Substitutions in a nanobody against a PTS sugar transporter subunit

The target is PTS sugar transporter subunit IIB from Cryobacterium: MKIITTCGMGFGTSLMLLMELQSIGAKHGIAIEGEALDISSVHGQNCDAIFGSNEIVKSLDGITVPVVGIKNILDKAEIEAKLLELIKSTGSEKG

The starting nanobody, numbered sequentially rather than by an antibody scheme, is: QVQLVESGGGSVQPGESLRLSCQASGRFSNLLAMAWYRQAPGKQRELVARIRYLGSTVYGDSAWGRFTISRDNTRNTVYLQMTSLNVEDTAVYYCNGALYLGDDDSDVGAYWGRGTQVTVSS

This is the structural model for those sequences.
Amino acid sequence: MKIITTCGMGFGTSLMLLMELQSIGAKHGIAIEGEALDISSVHGQNCDAIFGSNEIVKSLDGITVPVVGIKNILDKAEIEAKLLELIKSTGSEKG
Amino acid sequence: QVQLVESGGGSVQPGESLRLSCQASGRFSNLLAMAWYRQAPGKQRELVARIRYLGSTVYGDSAWGRFTISRDNTRNTVYLQMTSLNVEDTAVYYCNGALYLGDDDSDVGAYWGRGTQVTVSS
């Protein structure tokens, strides 16, 4: 699963979010690949989902993959709950 | 990519009930947070109800206590059960979908149905 992270508080917070997503994925047996990107670089990227702070990601237009907003990027429980919700939702689409 | 098709609109008398349906199709359509909006003539479009994939709901002021939003994920379909209809409920009802899994901040998704007319008159 490839995830792009983008937060409005610089690359450090985007990278922190990506690392937390990867850590949670490993706990649940899911390999998460991805990049922390500035919001101006998000369009046109191939990915399965985009994560970021609520204020930043809700400003994205024309995105055709799931966009997941995080209220508090330091809240590991929030991040885990929303990642698991996404994984559960994509797993219901049988290809 | 995502297509939304409403059905179930029509003309009814005050006090009657209607059930609207919105079927989603296309890539990632099973991940939609889905909502019903309505627009009466001469009024701004307003939220009627929203439902996330896992079932949490939000209701607009006009729907509180009378309308119920529900979801059948096996059919990728969202319903609006409307009861105790009155003339003020006359509007075009629009299905709306968002691939946004945020908390409570995004009200409007990128995907819209064409709308279905609901008319309540004696």

All structures and changes in binding described here are predictions, not measurements.

1. What happens when the binder receives L101→F, D103→L and Y111→T, all in CDR3? L101 pairs its backbone with target V67 and rests on V68. D103 hydrogen-bonds to target N54, lies against K71 and forms a salt bridge with K82, though near the like-charged E78. Y111 has no lasting contact. Predicted affinity is lower, so the starting design remains the baseline. The candidate cannot be placed reliably on the target. Losing the salt bridge may matter, but no single substitution can be blamed.

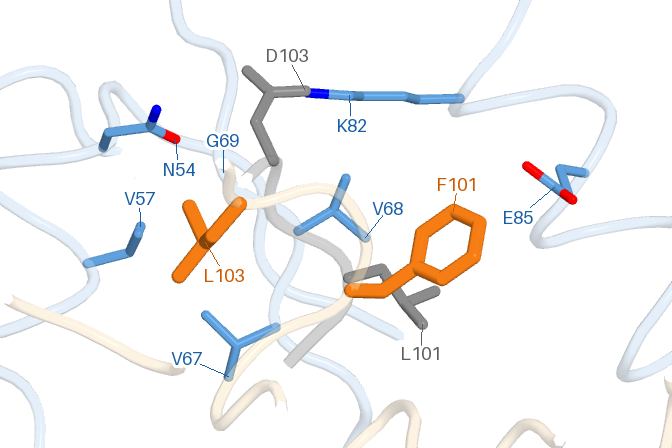
L101→F and D103→L near target N54, V67, V68 and K82, with old side chains gray, new ones orange and target residues blue. Each close-up shows one of several predicted models, with close polar atoms joined by dashes; the description keeps to bonds found in a majority of the models.

2. How does R52→Y fare in CDR2, where the arginine only grazes target E85? It is inferior by the score and is dropped. No dependable bound structure emerges. A rigid ring may fit poorly here, and it removes a positive charge near the glutamate.

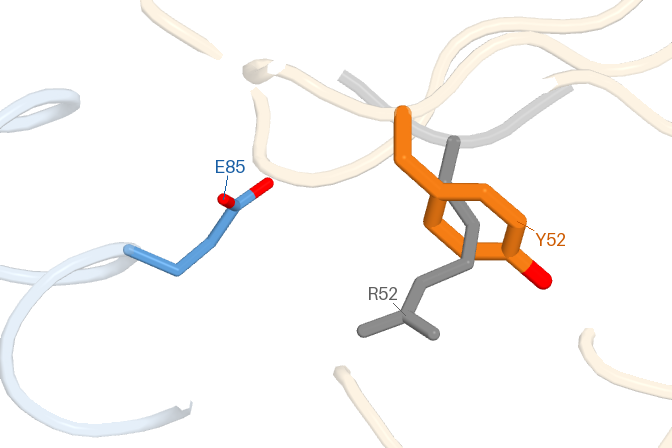
R52→Y beside target E85.

3. What follows from F28→N in CDR1 with L99→I and L101→F in CDR3? F28 lies against target V65 and P66. The leucines touch target V65 and V68 respectively, and both make backbone hydrogen bonds with V67. The candidate has lower predicted affinity, and the baseline stands. Its placement is uncertain, so lost aromatic packing and disturbed backbone pairing are both only possibilities.

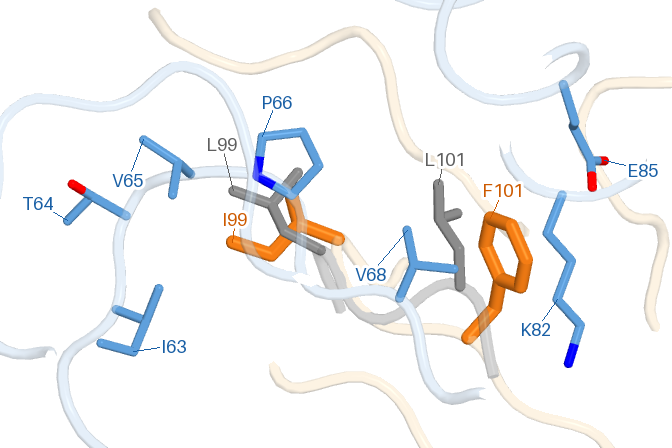
L99→I and L101→F near target V65, P66, V68, K82 and E85.

4. What does F28→N do alone, removing the ring that covers target V65 and P66? Predicted affinity is again lower, and the substitution is not kept. There is no trustworthy model of the complex, but in this baseline a small polar amide probably cannot replace that hydrophobic contact.

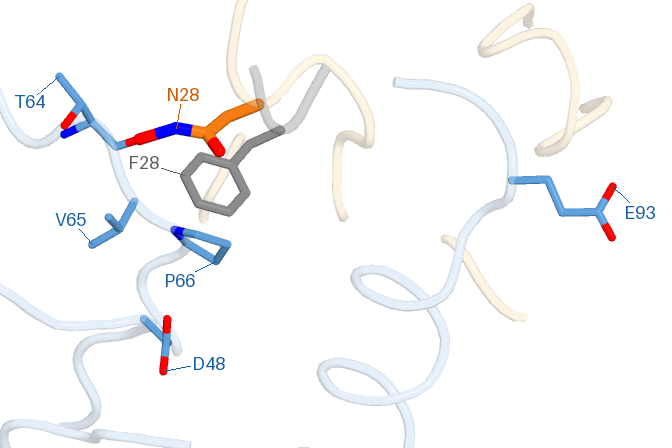
F28→N near target T64, V65 and P66.

5. Does A98→N matter, given that this CDR3 alanine has no stable contact with the target? The candidate is superior by the score and becomes the baseline. N98 makes no stable contact either. Elsewhere, binder Y53 gains a hydrogen bond to the backbone of target K88, and binder V108 settles against target K58 and V67. The effect is presumably indirect, perhaps through the shape of the loop.

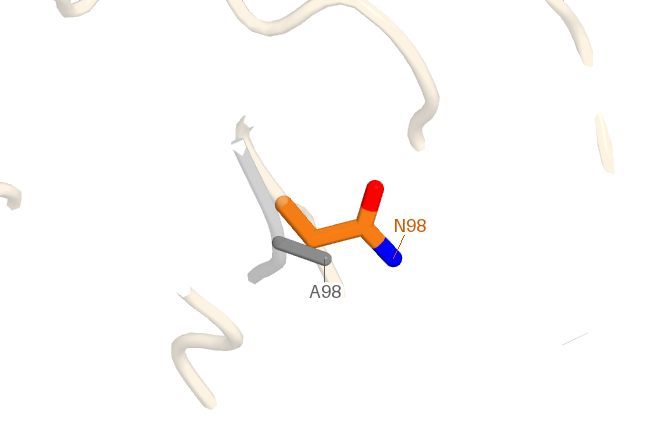
A98→N, with no target residue close enough to draw.

6. What is the effect of L101→Y? In the new baseline, this leucine pairs its backbone with target V67 and G69 and tucks its side chain among V68, K82 and E85. Predicted affinity is far lower, so leucine stays. The candidate has no reliable binding arrangement. A larger ring with a polar tip may crowd the site and pull the paired backbones apart.

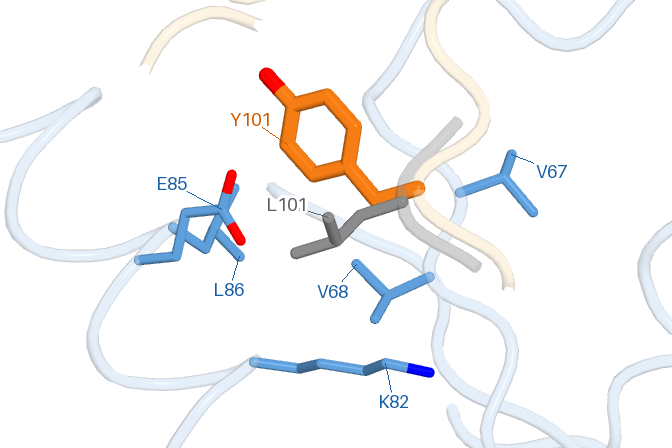
L101→Y among target V67, V68, K82, E85 and L86.

7. How do V108→A and G109→M act together in CDR3? V108 lies against target K58 and V67, while G109 just brushes I63. Predicted affinity is essentially unchanged, and the baseline is retained. M109 takes over the contacts with target K58 and V67, leaving A108 to skim L60 and D61. Binder S29, N30 and Y100 gain contacts, while L99 and L101 lose some packing. One hydrophobic side chain seems to stand in for another.

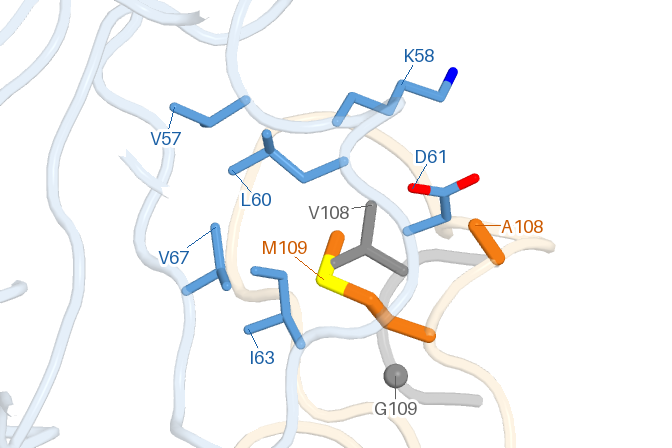
V108→A and G109→M near target K58, L60, D61, I63 and V67.

8. What comes of R52→T in CDR2 with D103→E in CDR3? R52 now forms a salt bridge with target E85, and D103 still engages target N54, K71 and K82. Predicted affinity is higher, and both substitutions are carried forward. T52 hydrogen-bonds to target E85. E103 keeps the K82 salt bridge and K71 contact, remains near E78, and bonds to N54 through its backbone. Binder D104 and S106 gain hydrogen bonds to target N54 and the K58 backbone respectively, and binder L54 meets target L84, although binder L32, Y53 and Y100 give up contacts. The longer acid may let CDR3 settle while holding its salt bridge, but the credit cannot be divided.

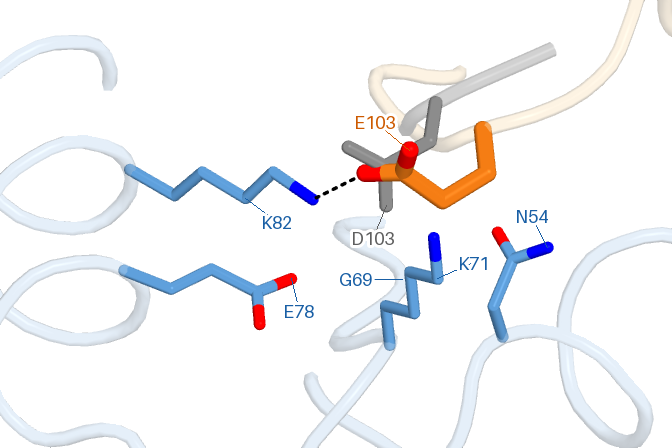
D103→E among target N54, K71, E78 and K82.

9. What does Y100→I do in CDR3, where the tyrosine hydrogen-bonds to target N54 and leans on K58? The candidate is far inferior by the score and is set aside. Its position on the target is unresolved. Isoleucine offers neither a hydroxyl nor a flat ring to lie along the lysine, which probably explains the loss.

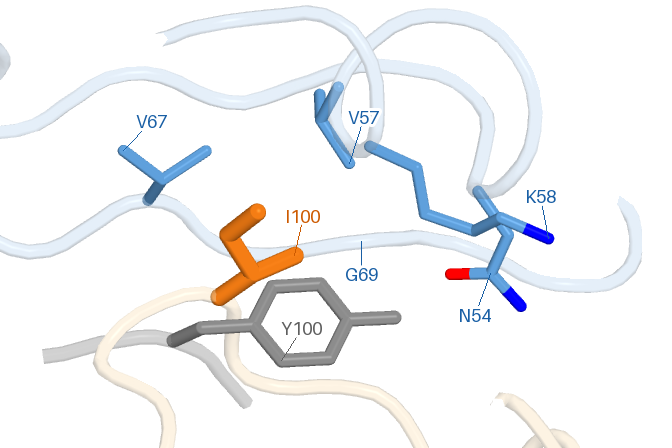
Y100→I near target N54, V57, K58 and V67.

10. How does the binder respond to N30→F in CDR1 with D104→L and S106→K in CDR3? N30 touches target P66. D104 hydrogen-bonds to target N54 and forms a salt bridge with K58, whose backbone bonds to binder S106. Predicted affinity is lower, leaving the baseline as it is. F30 still touches target P66, but L104 has no lasting partner, K106 merely rests against K58, and binder E103 loses its N54 hydrogen bond and K71 contact. Dismantling this polar network is the likely cost, though the substitutions are not tested separately.

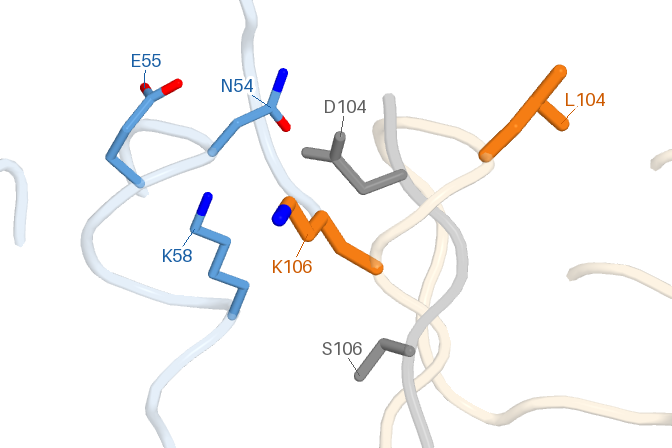
D104→L and S106→K near target N54, E55 and K58.

11. What results from F28→N with E103→D? By now F28 has no persistent target contact, whereas E103 engages target N54, K71 and K82. Predicted affinity is far lower, and neither substitution is adopted. No credible complex is obtained. The shorter acid may no longer suit this loop arrangement, but aspartate served in earlier baselines, and F28→N could also contribute.

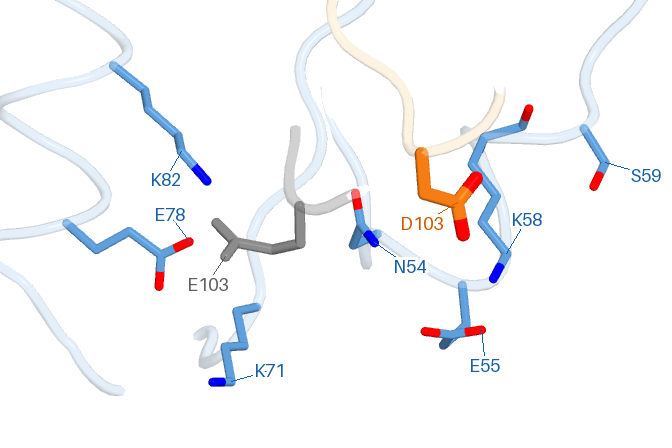
E103→D, with the candidate laid onto the baseline's pose, near target N54, K71, E78 and K82.

12. What about N30→R and A33→T in CDR1 with V108→I in CDR3? N30 rests on target P66, A33 has no regular contact, and V108 touches target S59, L60 and I63. This candidate is superior by the score and replaces the baseline. R30 hydrogen-bonds to the backbone of target T64, T33 remains without a partner, and I108 lies against target K58, L60 and V67. Binder L101 also gains packing against target V68. Fuller hydrophobic contact and the new hydrogen bond are both plausible contributors.

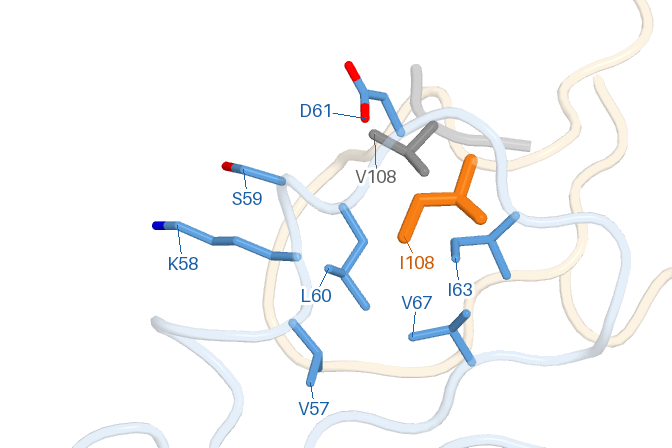
V108→I among target K58, S59, L60, I63 and V67.

13. How do G55→L in CDR2 and Y100→Q in CDR3 compare with the baseline? G55 scarcely reaches target E85, while Y100 bonds to target N54 and lies along K58. The candidate is far inferior by the score and is discarded. L55 finds no stable contact, and Q100 turns to the backbone of target V57 and to V67. Binder E103 and D104 lose their hydrogen bonds to target N54, and binder L99 leaves target V65. Together with Y100→I, this suggests that tyrosine organizes the loop, although G55→L may share the blame.

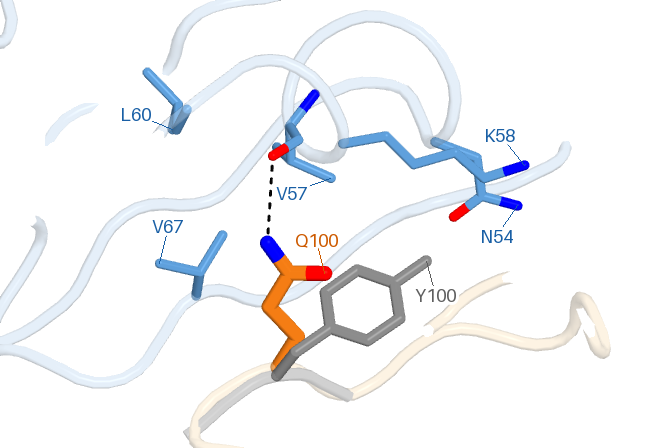
Y100→Q near target N54, V57, K58 and V67.

14. What happens with F28→N in CDR1 and A110→G in CDR3, when neither old residue consistently touches the target? Predicted affinity is higher, and the pair joins the baseline. Neither new residue makes steady contact, and binder L99 gains packing against target P66, which does little to explain the result. F28→N may be tolerable now that the ring has no packing to lose, but its effect cannot be separated from that of the more flexible glycine.

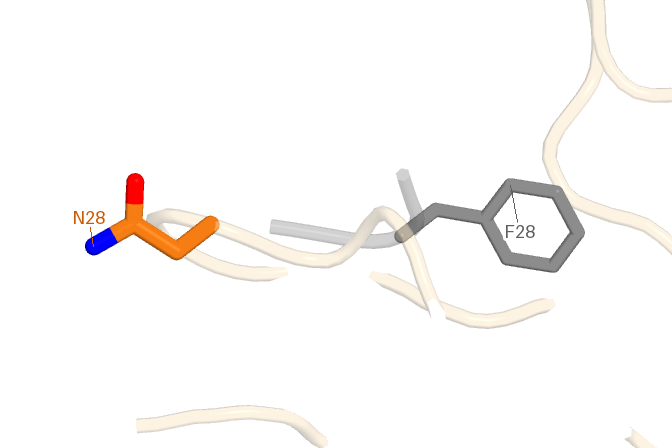
F28→N, with the old binder laid onto the new pose and no target residue close enough to draw.

15. What do R30→L and L32→N do in CDR1? R30 now only skims target K88 through G91, while L32 sits against target P66. Predicted affinity is far lower, so the baseline holds. The bound arrangement is uncertain. Putting a polar amide against the proline may cost hydrophobic contact, though losing the arginine could matter too.

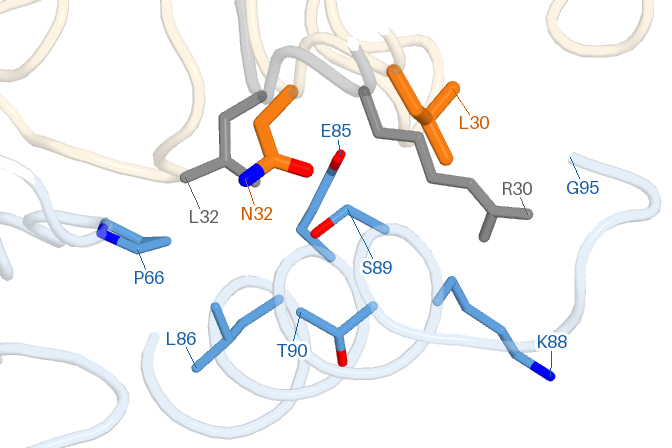
R30→L and L32→N, with the candidate laid onto the baseline's pose, near target P66, K88, S89 and T90.

16. How does L101→R fare, where leucine pairs with the backbone of target V67 and G69 and nestles among V68, K82 and E85? It is far inferior by the score, and leucine is kept. No convincing placement is found. Although target E85 offers an opposite charge, arginine is probably too long and polar for this site, and K82 may repel it.

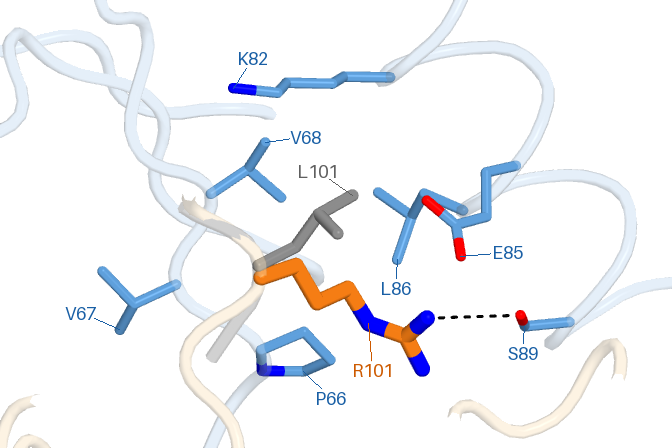
L101→R among target V67, V68, K82, E85 and L86.

The best design is candidate 14, whose predicted affinity is far higher than that of the start. It carries F28→N, N30→R, A33→T, R52→T, A98→N, D103→E, V108→I and A110→G: QVQLVESGGGSVQPGESLRLSCQASGRNSRLLTMAWYRQAPGKQRELVARITYLGSTVYGDSAWGRFTISRDNTRNTVYLQMTSLNVEDTAVYYCNGNLYLGEDDSDIGGYWGRGTQVTVSS

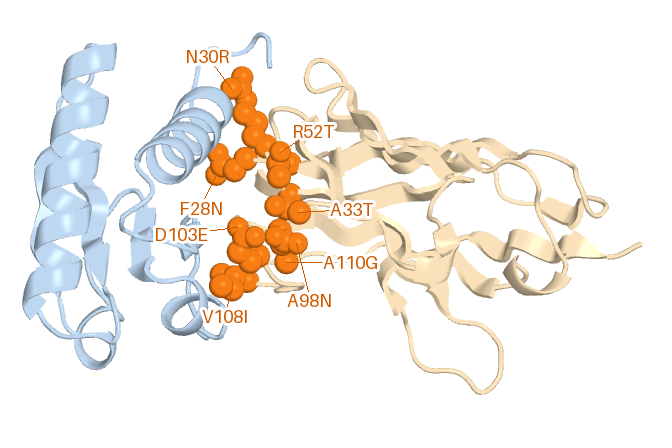
The final complex, with the target pale blue, the binder pale orange and side chains that differ from the start as orange spheres.

The predictions favor a binder whose CDR3 pairs its backbone with target V67 and G69, with L99 covering target V65 and P66 and L101 fitting against V68. Between these leucines they favor Y100, which reaches target N54 and K58. Acidic side chains at binder 103 and 104 meet target K82 and K58, binder S106 bonds to the K58 backbone, and a hydrophobic residue at 108 covers target I63 and V67. Outside CDR3, binder L32 rests on target P66, a small hydroxyl side chain at 52 bonds to target E85, and binder Y53 and L54 lie along the same helix.

The predictions disfavor tyrosine or arginine at binder 101, loss of the tyrosine at 100, and a tyrosine at 52. Less certainly, since the evidence comes from combined substitutions, they disfavor stripping the acids from CDR3 or making position 32 polar. Positions without direct contact, such as 98, can still matter, and a substitution such as F28→N is best judged in the baseline that carries it.